Researcher: The site on this bacterial histidine kinase/HSP90-like ATPase domain-containing protein mixes greasy helical surface with polar and charged side chains. How does a 93-residue minibinder cover the former while accommodating the latter?

The target is: MYQLLPALRGESGLDRVVESTVAEFQRTSEIPVRLTIGGSAASVPITVTIGLHNILQRRLSDILNSSTATEVEVDLTIEAGNISLSVSDDGVEDPVNGQMDTERQLAGELGAHIEIVGSHGSGTRMVVGLPIETNGGNLDQTGDN

The starting binder is: SALAERIDRYLRILLFLLATPVASFEDYVDLYREIQDDYRAADDDDDADADDIAEIREILRALRFMLRDMVREDPNSPDYRRRRRRTRAIFSA

Backbone model:
């Protein structure tokens, strides 16, 4: 099955990977997911793609295994110098139970900031933010047109 | 240069696996083993590019967490104990 190779040649993988991860979750969980992707994944390093995939996969698995969620929202926003991944669900799980320690560990190892916000019985929102522009900019001081 | 070309090939294979729902735990294990062998050879080579070594190390790190998480995702799987044992052996090798 090499149908994906032509698509990989000219396109970044992060948006493709997130789309595939969400599609598989919807098929297996029967929980609808609203997915929004903004920006271009062309410059995203593959190690960032792997890390964000791992965090997303873990969060979706937690939602399936321990939540009464009926809908999930996933938002991926890619800007110059920053990537934001957000996962929200409407389940009744209580985030103070410490169920997301693995997501925090994965985010820390990626160098990402993670924020988890929930209210009693109103769902959970996980936001992962990652700077992707850390290679000193000394050589990029070019004149404008 | 030779290591950078192999890293590029590994990244293409990895991206293909990540985007493919039929990719199996064994596919990721096989990729990890191949990358790990290259890392060990490059780490012992004084001529290897330090940036390439750092990149391959980060890929291995991310794969290790992914494989560990795949095992934990289904502890009721009939393969759970086999996969847990296999990942432990591979990570310690």
């Amino acid at each position: 099955m090499y149908q994906l190779l032509p698509a990989l040649r000219g396109e970044s993988g992060l948006d493709r990977v997130v789309e595939s991860t969400v599609a598989e979750f919807q098929r297996t969980s029967e929980i609808p997911v609203r997915l929004t992707i903004g920006g271009s994944a062309a410059s995203v390093p593959i190690t960032v793609t792997i890390g964000l995939h791992n965090i997303l996969q873990r969060r979706l698995s937690d939602i399936l295994n321990s939540s009464t969620a009926t809908e999930v929202e996933v938002d991926l926003t890619i800007e110059a110098g920053n990537i934001s991944l957000s996962v929200s669900d409407d389940g009744v799980e209580d985030p103070v139970n410490g169920q997301m320690d693995t997501e925090r560990q994965l985010a820390g190892e990626l160098g990402a900031h993670i924020e988890i916000v929930g209210s009693h019985g109103s769902g959970t929102r996980m936001v992962v933010g990652l700077p992707i522009e850390t290679n000193g900019g000394n050589l990029d001081q070019t004149g404008d047109n | 240069s030779a290591l950078a070309e192999r890293i590029d090939r590994y990244l293409r294979i990895l991206l293909f696996l990540l985007a493919t729902p039929v990719a199996s735990f064994e596919d990721y294990v096989d990729l990890y083993r191949e990358i790990q062998d290259d890392y060990r050879a490059a780490d012992d080579d004084d001529d290897a590019d330090a940036d390439d070594i750092a990149e391959i190390r980060e890929i291995l790190r991310a794969l290790r967490f992914m494989l560990r998480d795949m095992v934990r995702e289904d502890p009721n799987s009939p393969d759970y104990r086999r996969r847990r044992r296999r990942t432990r052996a591979i990570f310690s090798a």

Modeller: Initially, binder helix 1 lays leucines against target Val17, Ile46 and Ile50, while helix 3 reaches target Asn54, Leu106 and Glu109. All structures and outcomes here are model predictions, and experiments might differ. Each round is compared with the parent, the best design so far.

Researcher: Is Leu18 to Phe, in binder helix 1, expected to increase affinity?

Modeller: No, a decrease is expected. Leu18 rests against target Val17 and His53, whereas the Phe variant has no reliable pose. Both side chains are hydrophobic, so the rigid ring may simply fit badly. Leu stays.

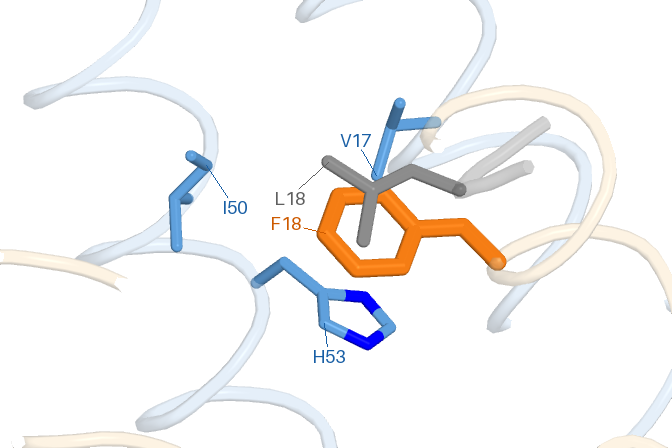
Binder Leu18 to Phe beside target Val17, Ile50 and His53, with the old side chain gray, the new orange and the target blue. Dashes in these pictures mark polar contacts in a single prediction; the description keeps to bonds found in a majority of the models.

Researcher: Is the variant with Leu14 to His in helix 1 and Phe65 to Arg in helix 3 predicted to bind more strongly?

Modeller: No, it appears weaker, and cannot be placed confidently. In the parent, Leu14 meets target Ile50, and Phe65 meets target Leu106 and Glu109. Polar replacements plausibly cost hydrophobic contact, though either could be responsible. Neither is kept.

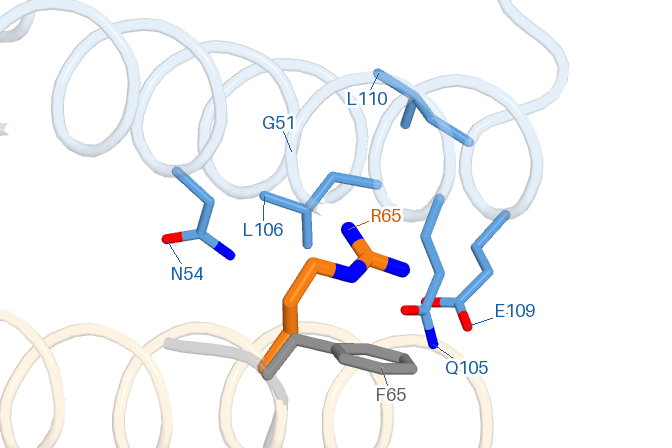
Binder Phe65 to Arg, laid onto the parent's pose, near target Asn54, Leu106 and Glu109.

Researcher: How should Met66 to Lys, Asp69 to Asn and Glu73 to Lys, all in helix 3, rank against the parent?

Modeller: Above it in predicted binding, so all three carry forward. Met66 lies against target Asn54; Lys66 hydrogen-bonds to it and touches target Ile50. Position 69 trades a salt bridge with target Arg58 for a hydrogen bond to Asn54. Glu73 grazes target Ser61, while Lys73 has no stable partner. Satisfying the Asn54 amide may help, but the pose also shifts, bringing binder Leu18 and Phe65 onto Ile50, so no single substitution earns the credit.

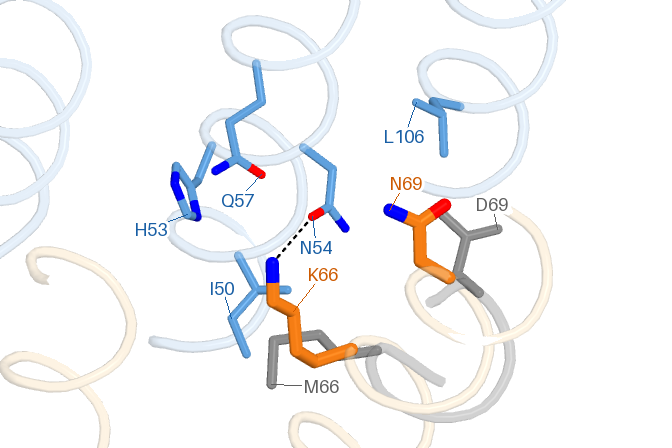
Binder Met66 to Lys and Asp69 to Asn, with the old binder laid onto the new pose, near target Ile50, Asn54 and Gln57.

Researcher: True or false: with Phe16 to Gly, Asp27 to Glu and Ala62 to Thr, in helices 1, 2 and 3 respectively, predicted binding falls below the parent's.

Modeller: False; it is predicted to bind about as well. Position 16 has no steady contact either way, and Glu27 merely brushes target Tyr2. Ala62 touches target Ile46 and Thr47; in a shifted pose, Thr62 meets target Ile50 and hydrogen-bonds to Asn54. Binder Leu18 loses its backbone bond to target His53 and gains one to Ser20. The exchanges may cancel, and the parent stands.

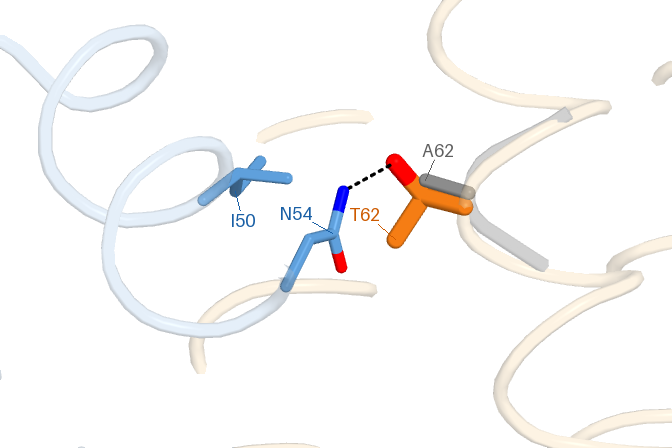
Binder Ala62 to Thr, with the old binder laid onto the new pose, beside target Ile50 and Asn54.

Researcher: Are Glu34 to Ile in helix 2 and Phe65 to Asn expected to increase affinity?

Modeller: No, a large decrease is expected, with no dependable pose. Glu34 has no lasting target contact, but Phe65 covers target Ile50, Gly51 and Glu109. Replacing that ring with a small amide is the likelier cause, although it is not isolated. Both are dropped.

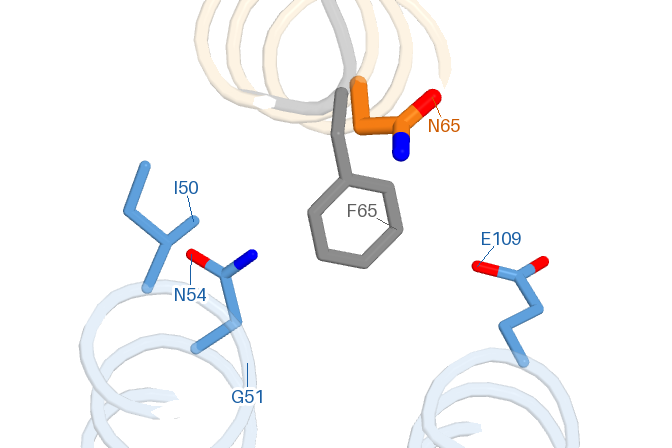
Binder Phe65 to Asn, laid onto the parent's pose, near target Ile50, Gly51, Asn54 and Glu109.

Researcher: Is the variant with Leu15 to Val in helix 1 and Glu58 to Phe in helix 3 predicted to bind more strongly?

Modeller: Yes, it appears stronger and becomes the parent. Leu15 touches target Gly13 and Ile46; the shorter Val nestles among target Ser12, Ile46, Thr49 and Ile50. Glu58 only skims target Thr47, whereas Phe leans on it. The pose adjusts, bringing binder Leu11 onto Thr47 and Leu14 onto Ile50. Together, the substitutions may seat the binder more snugly on this largely nonpolar patch.

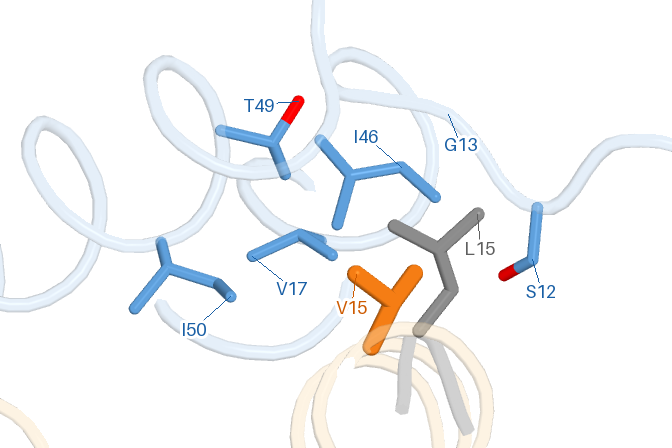
Binder Leu15 to Val among target Ser12, Ile46, Thr49 and Ile50.

Researcher: Where should Asp27 to Leu rank against the parent?

Modeller: Level with it in predicted binding. Both side chains touch target Met1, and making this peripheral contact hydrophobic brings no evident benefit. Asp stays.

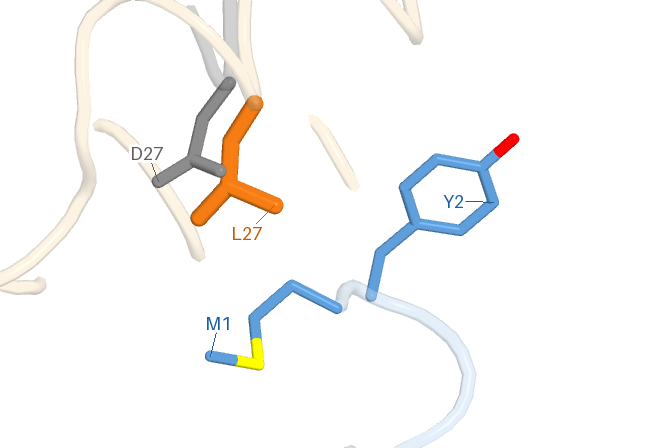
Binder Asp27 to Leu beside target Met1 and Tyr2.

Researcher: True or false: Arg12 to Val with Ile13 to Trp, both in helix 1, weakens predicted binding.

Modeller: False; the prediction is about the same. Arg12 grazes target Leu8 and Ile46, while Val settles against target Leu5 and Leu8. Trp13, however, loses the contacts Ile makes with target Tyr2 and Leu5. Gain and loss may offset, or neither may matter much. The parent stands.

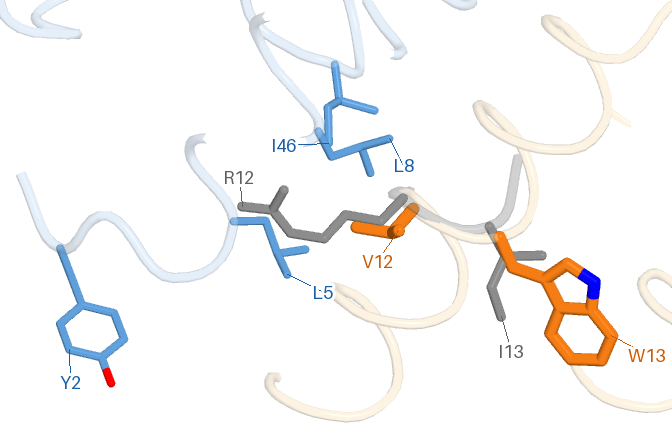
Binder Arg12 to Val and Ile13 to Trp near target Tyr2, Leu5, Leu8 and Ile46.

Researcher: Are Ile13 to Leu, Val15 to Phe and Phe58 to Glu expected to increase affinity?

Modeller: No, a decrease is expected. Leu13 only brushes target Leu4 and Leu5, where Ile rests on Tyr2 and Leu5. Phe15 gains target Gly13 but loses Ile50, and Glu58 lets go of target Thr47. The pose shifts, undoing the contacts of binder Leu11 with Thr47 and Leu14 with Ile50. This supports keeping Val15 and Phe58 together without separating their effects.

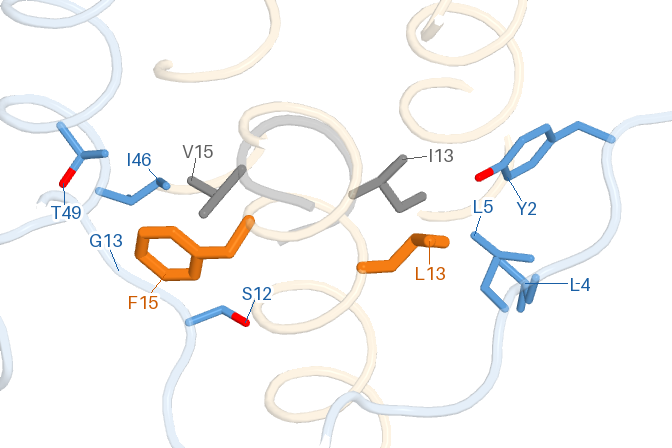
Binder Val15 to Phe and Ile13 to Leu near target Leu5, Ser12, Gly13, Ile46 and Thr49.

Researcher: Is the Gln36 to Lys variant, in helix 2, predicted to bind more strongly?

Modeller: No, it appears comparable. Neither side chain engages the target, so the added charge presumably finds no partner. Gln stays.

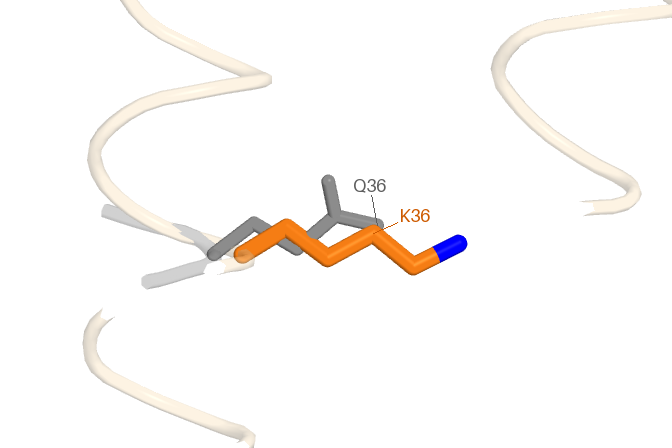
Binder Gln36 to Lys, with no target residue close enough to draw.

Researcher: How should Leu14 to Lys with Glu55 to Lys, in helix 3, rank?

Modeller: Far below the parent in predicted binding, with no trustworthy pose. Glu55 scarcely reaches target Thr47, whereas Leu14 sits on target Ile50. Burying a charge against isoleucine is costly, and the His14 variant also suggests that this position dislikes polarity, though both variants carry a second substitution. The parent stays.

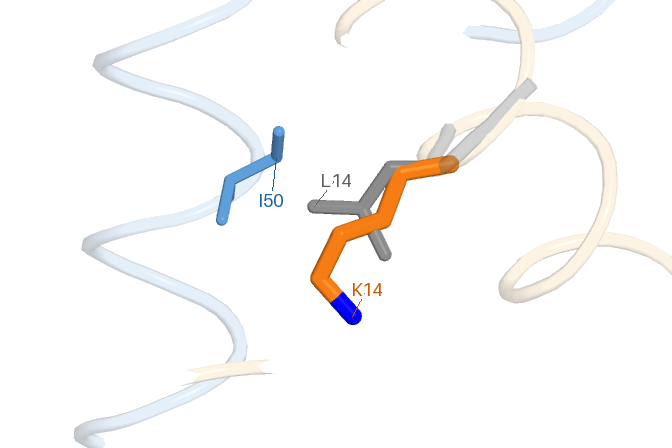
Binder Leu14 to Lys beside target Ile50.

Researcher: True or false: with Phe65 to Met, the binder is no longer predicted to bind as well as the parent.

Modeller: False; it is predicted to bind far better, and Met carries forward. Phe65 touches target Asn54, Thr102 and Leu106; Met retains Asn54 and Leu106. Elsewhere, binder Leu18 leaves target Ile50, binder Ala62 loses a backbone bond to Asn54, and a like-charge approach between binder Arg72 and target Arg58 disappears. These contacts hardly explain so large a gain. Perhaps flexible Met fits better than a ring while keeping the nonpolar character that Arg and Asn lack.

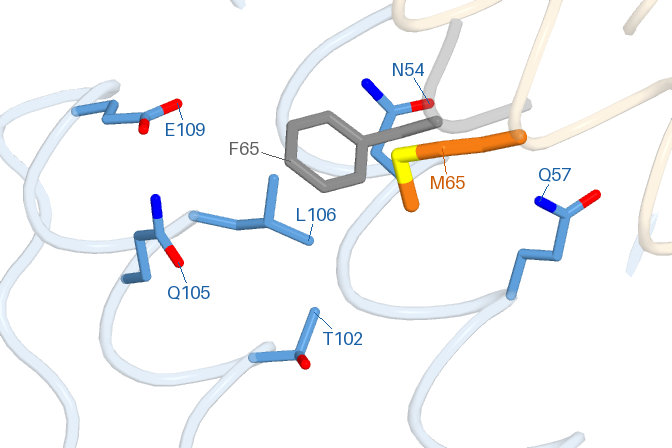
Binder Phe65 to Met near target Asn54, Thr102, Leu106 and Glu109.

Researcher: Are Arg12 to Glu, Phe16 to Ala and the loop substitution Asp49 to Ala expected to increase affinity?

Modeller: No, little change is expected. Glu12 loosens Arg's contact with target Ile46. Phe16 lies on target Leu4 and Leu8, while Ala just grazes Leu8. Position 49 has no steady contact either way. These edge contacts seem dispensable, and the parent stands.

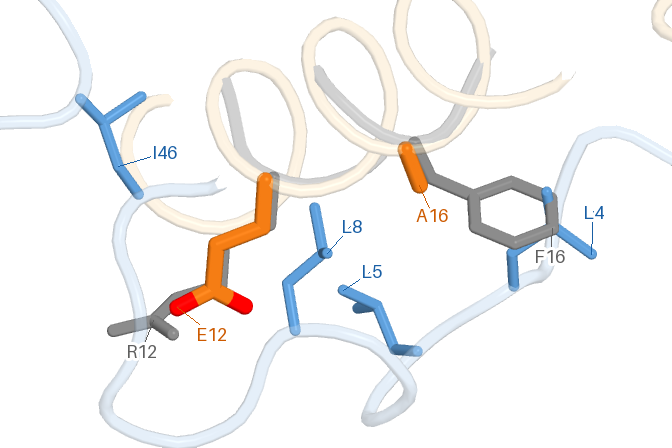
Binder Arg12 to Glu and Phe16 to Ala near target Leu4, Leu8 and Ile46.

Researcher: Is Arg12 to Glu alone predicted to bind more strongly?

Modeller: No, it appears comparable. The contact with target Ile46 again fades, so neither that contact nor the positive charge seems important. Arg stays.

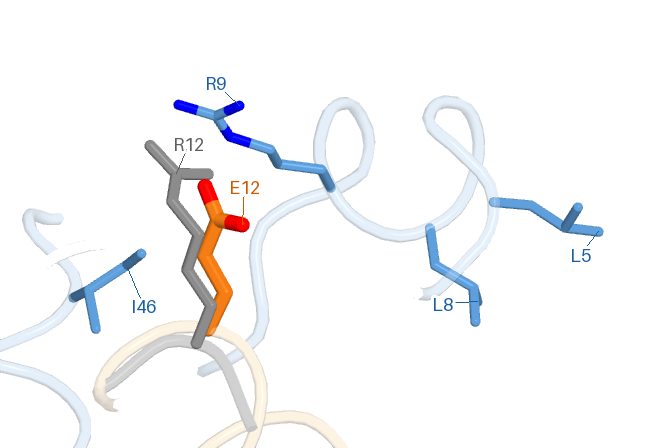
Binder Arg12 to Glu near target Leu8, Arg9 and Ile46.

Researcher: How should Phe58 to Leu with Arg72 to Tyr, both in helix 3, rank?

Modeller: Far below the parent in predicted binding, so both are dropped. Phe58 spans target Thr47 and Ile50, but Leu reaches only Thr47. Arg72 skims target Ser61 and Asn65, while Tyr finds no stable partner. The binder adopts a different pose. The broad ring may help anchor it, though Tyr72 could share the blame.

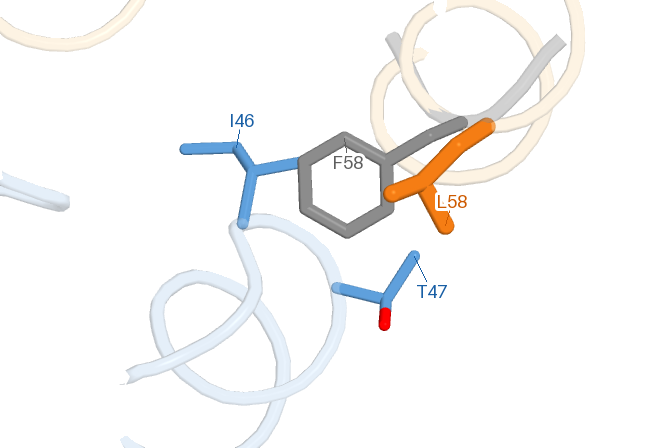
Binder Phe58 to Leu, with the old binder laid onto the new pose, beside target Ile46 and Thr47.

Researcher: True or false: Arg9 to Leu, in helix 1, weakens predicted binding.

Modeller: False; it is predicted to bind just as well. Neither side chain holds onto the target, so the extra hydrophobicity apparently goes unused. Arg stays.

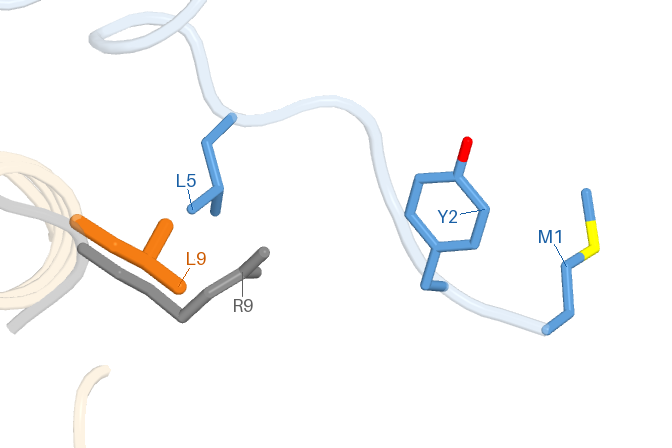
Binder Arg9 to Leu near target Met1, Tyr2 and Leu5.

Researcher: Which design comes out best overall?

Modeller: The one carrying Val15, Phe58, Met65, Lys66, Asn69 and Lys73. It is predicted to bind far better than the start, with a confidently modelled interface.

Its sequence is: SALAERIDRYLRILVFLLATPVASFEDYVDLYREIQDDYRAADDDDDADADDIAEIRFILRALRMKLRNMVRKDPNSPDYRRRRRRTRAIFSA

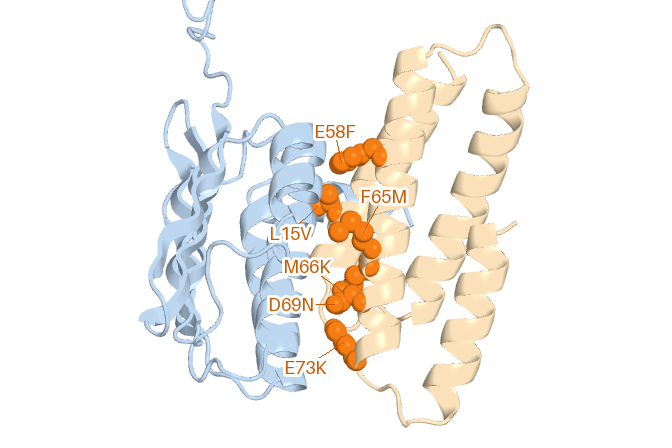
The final complex, with the target pale blue, the binder pale orange and side chains that differ from the start as orange spheres.

Researcher: What does this target want from a binder?

Modeller: The predictions favor well-fitted hydrophobic cover over target Ile46, Thr47 and Ile50, supplied by binder Leu11, Leu14, compact Val15 and aromatic Phe58. The clearest single-position preferences are Leu over Phe at 18, against target Val17 and His53, and Met over Phe at 65, against target Asn54 and Leu106.

Around that core, the final model pairs binder Arg61 with target Glu109, binder Lys66 and Lys73 with target Glu24, and binder Asn69 with target Gln57, although their individual worth is untested. The substitutions tried at binder positions 9, 12, 16, 27, 36 and 49 make little predicted difference.

The predictions argue against a ring at 18 and, less directly because substitutions come in groups, against polar side chains at 14 or 65, bulk at 15 and losing the ring at 58.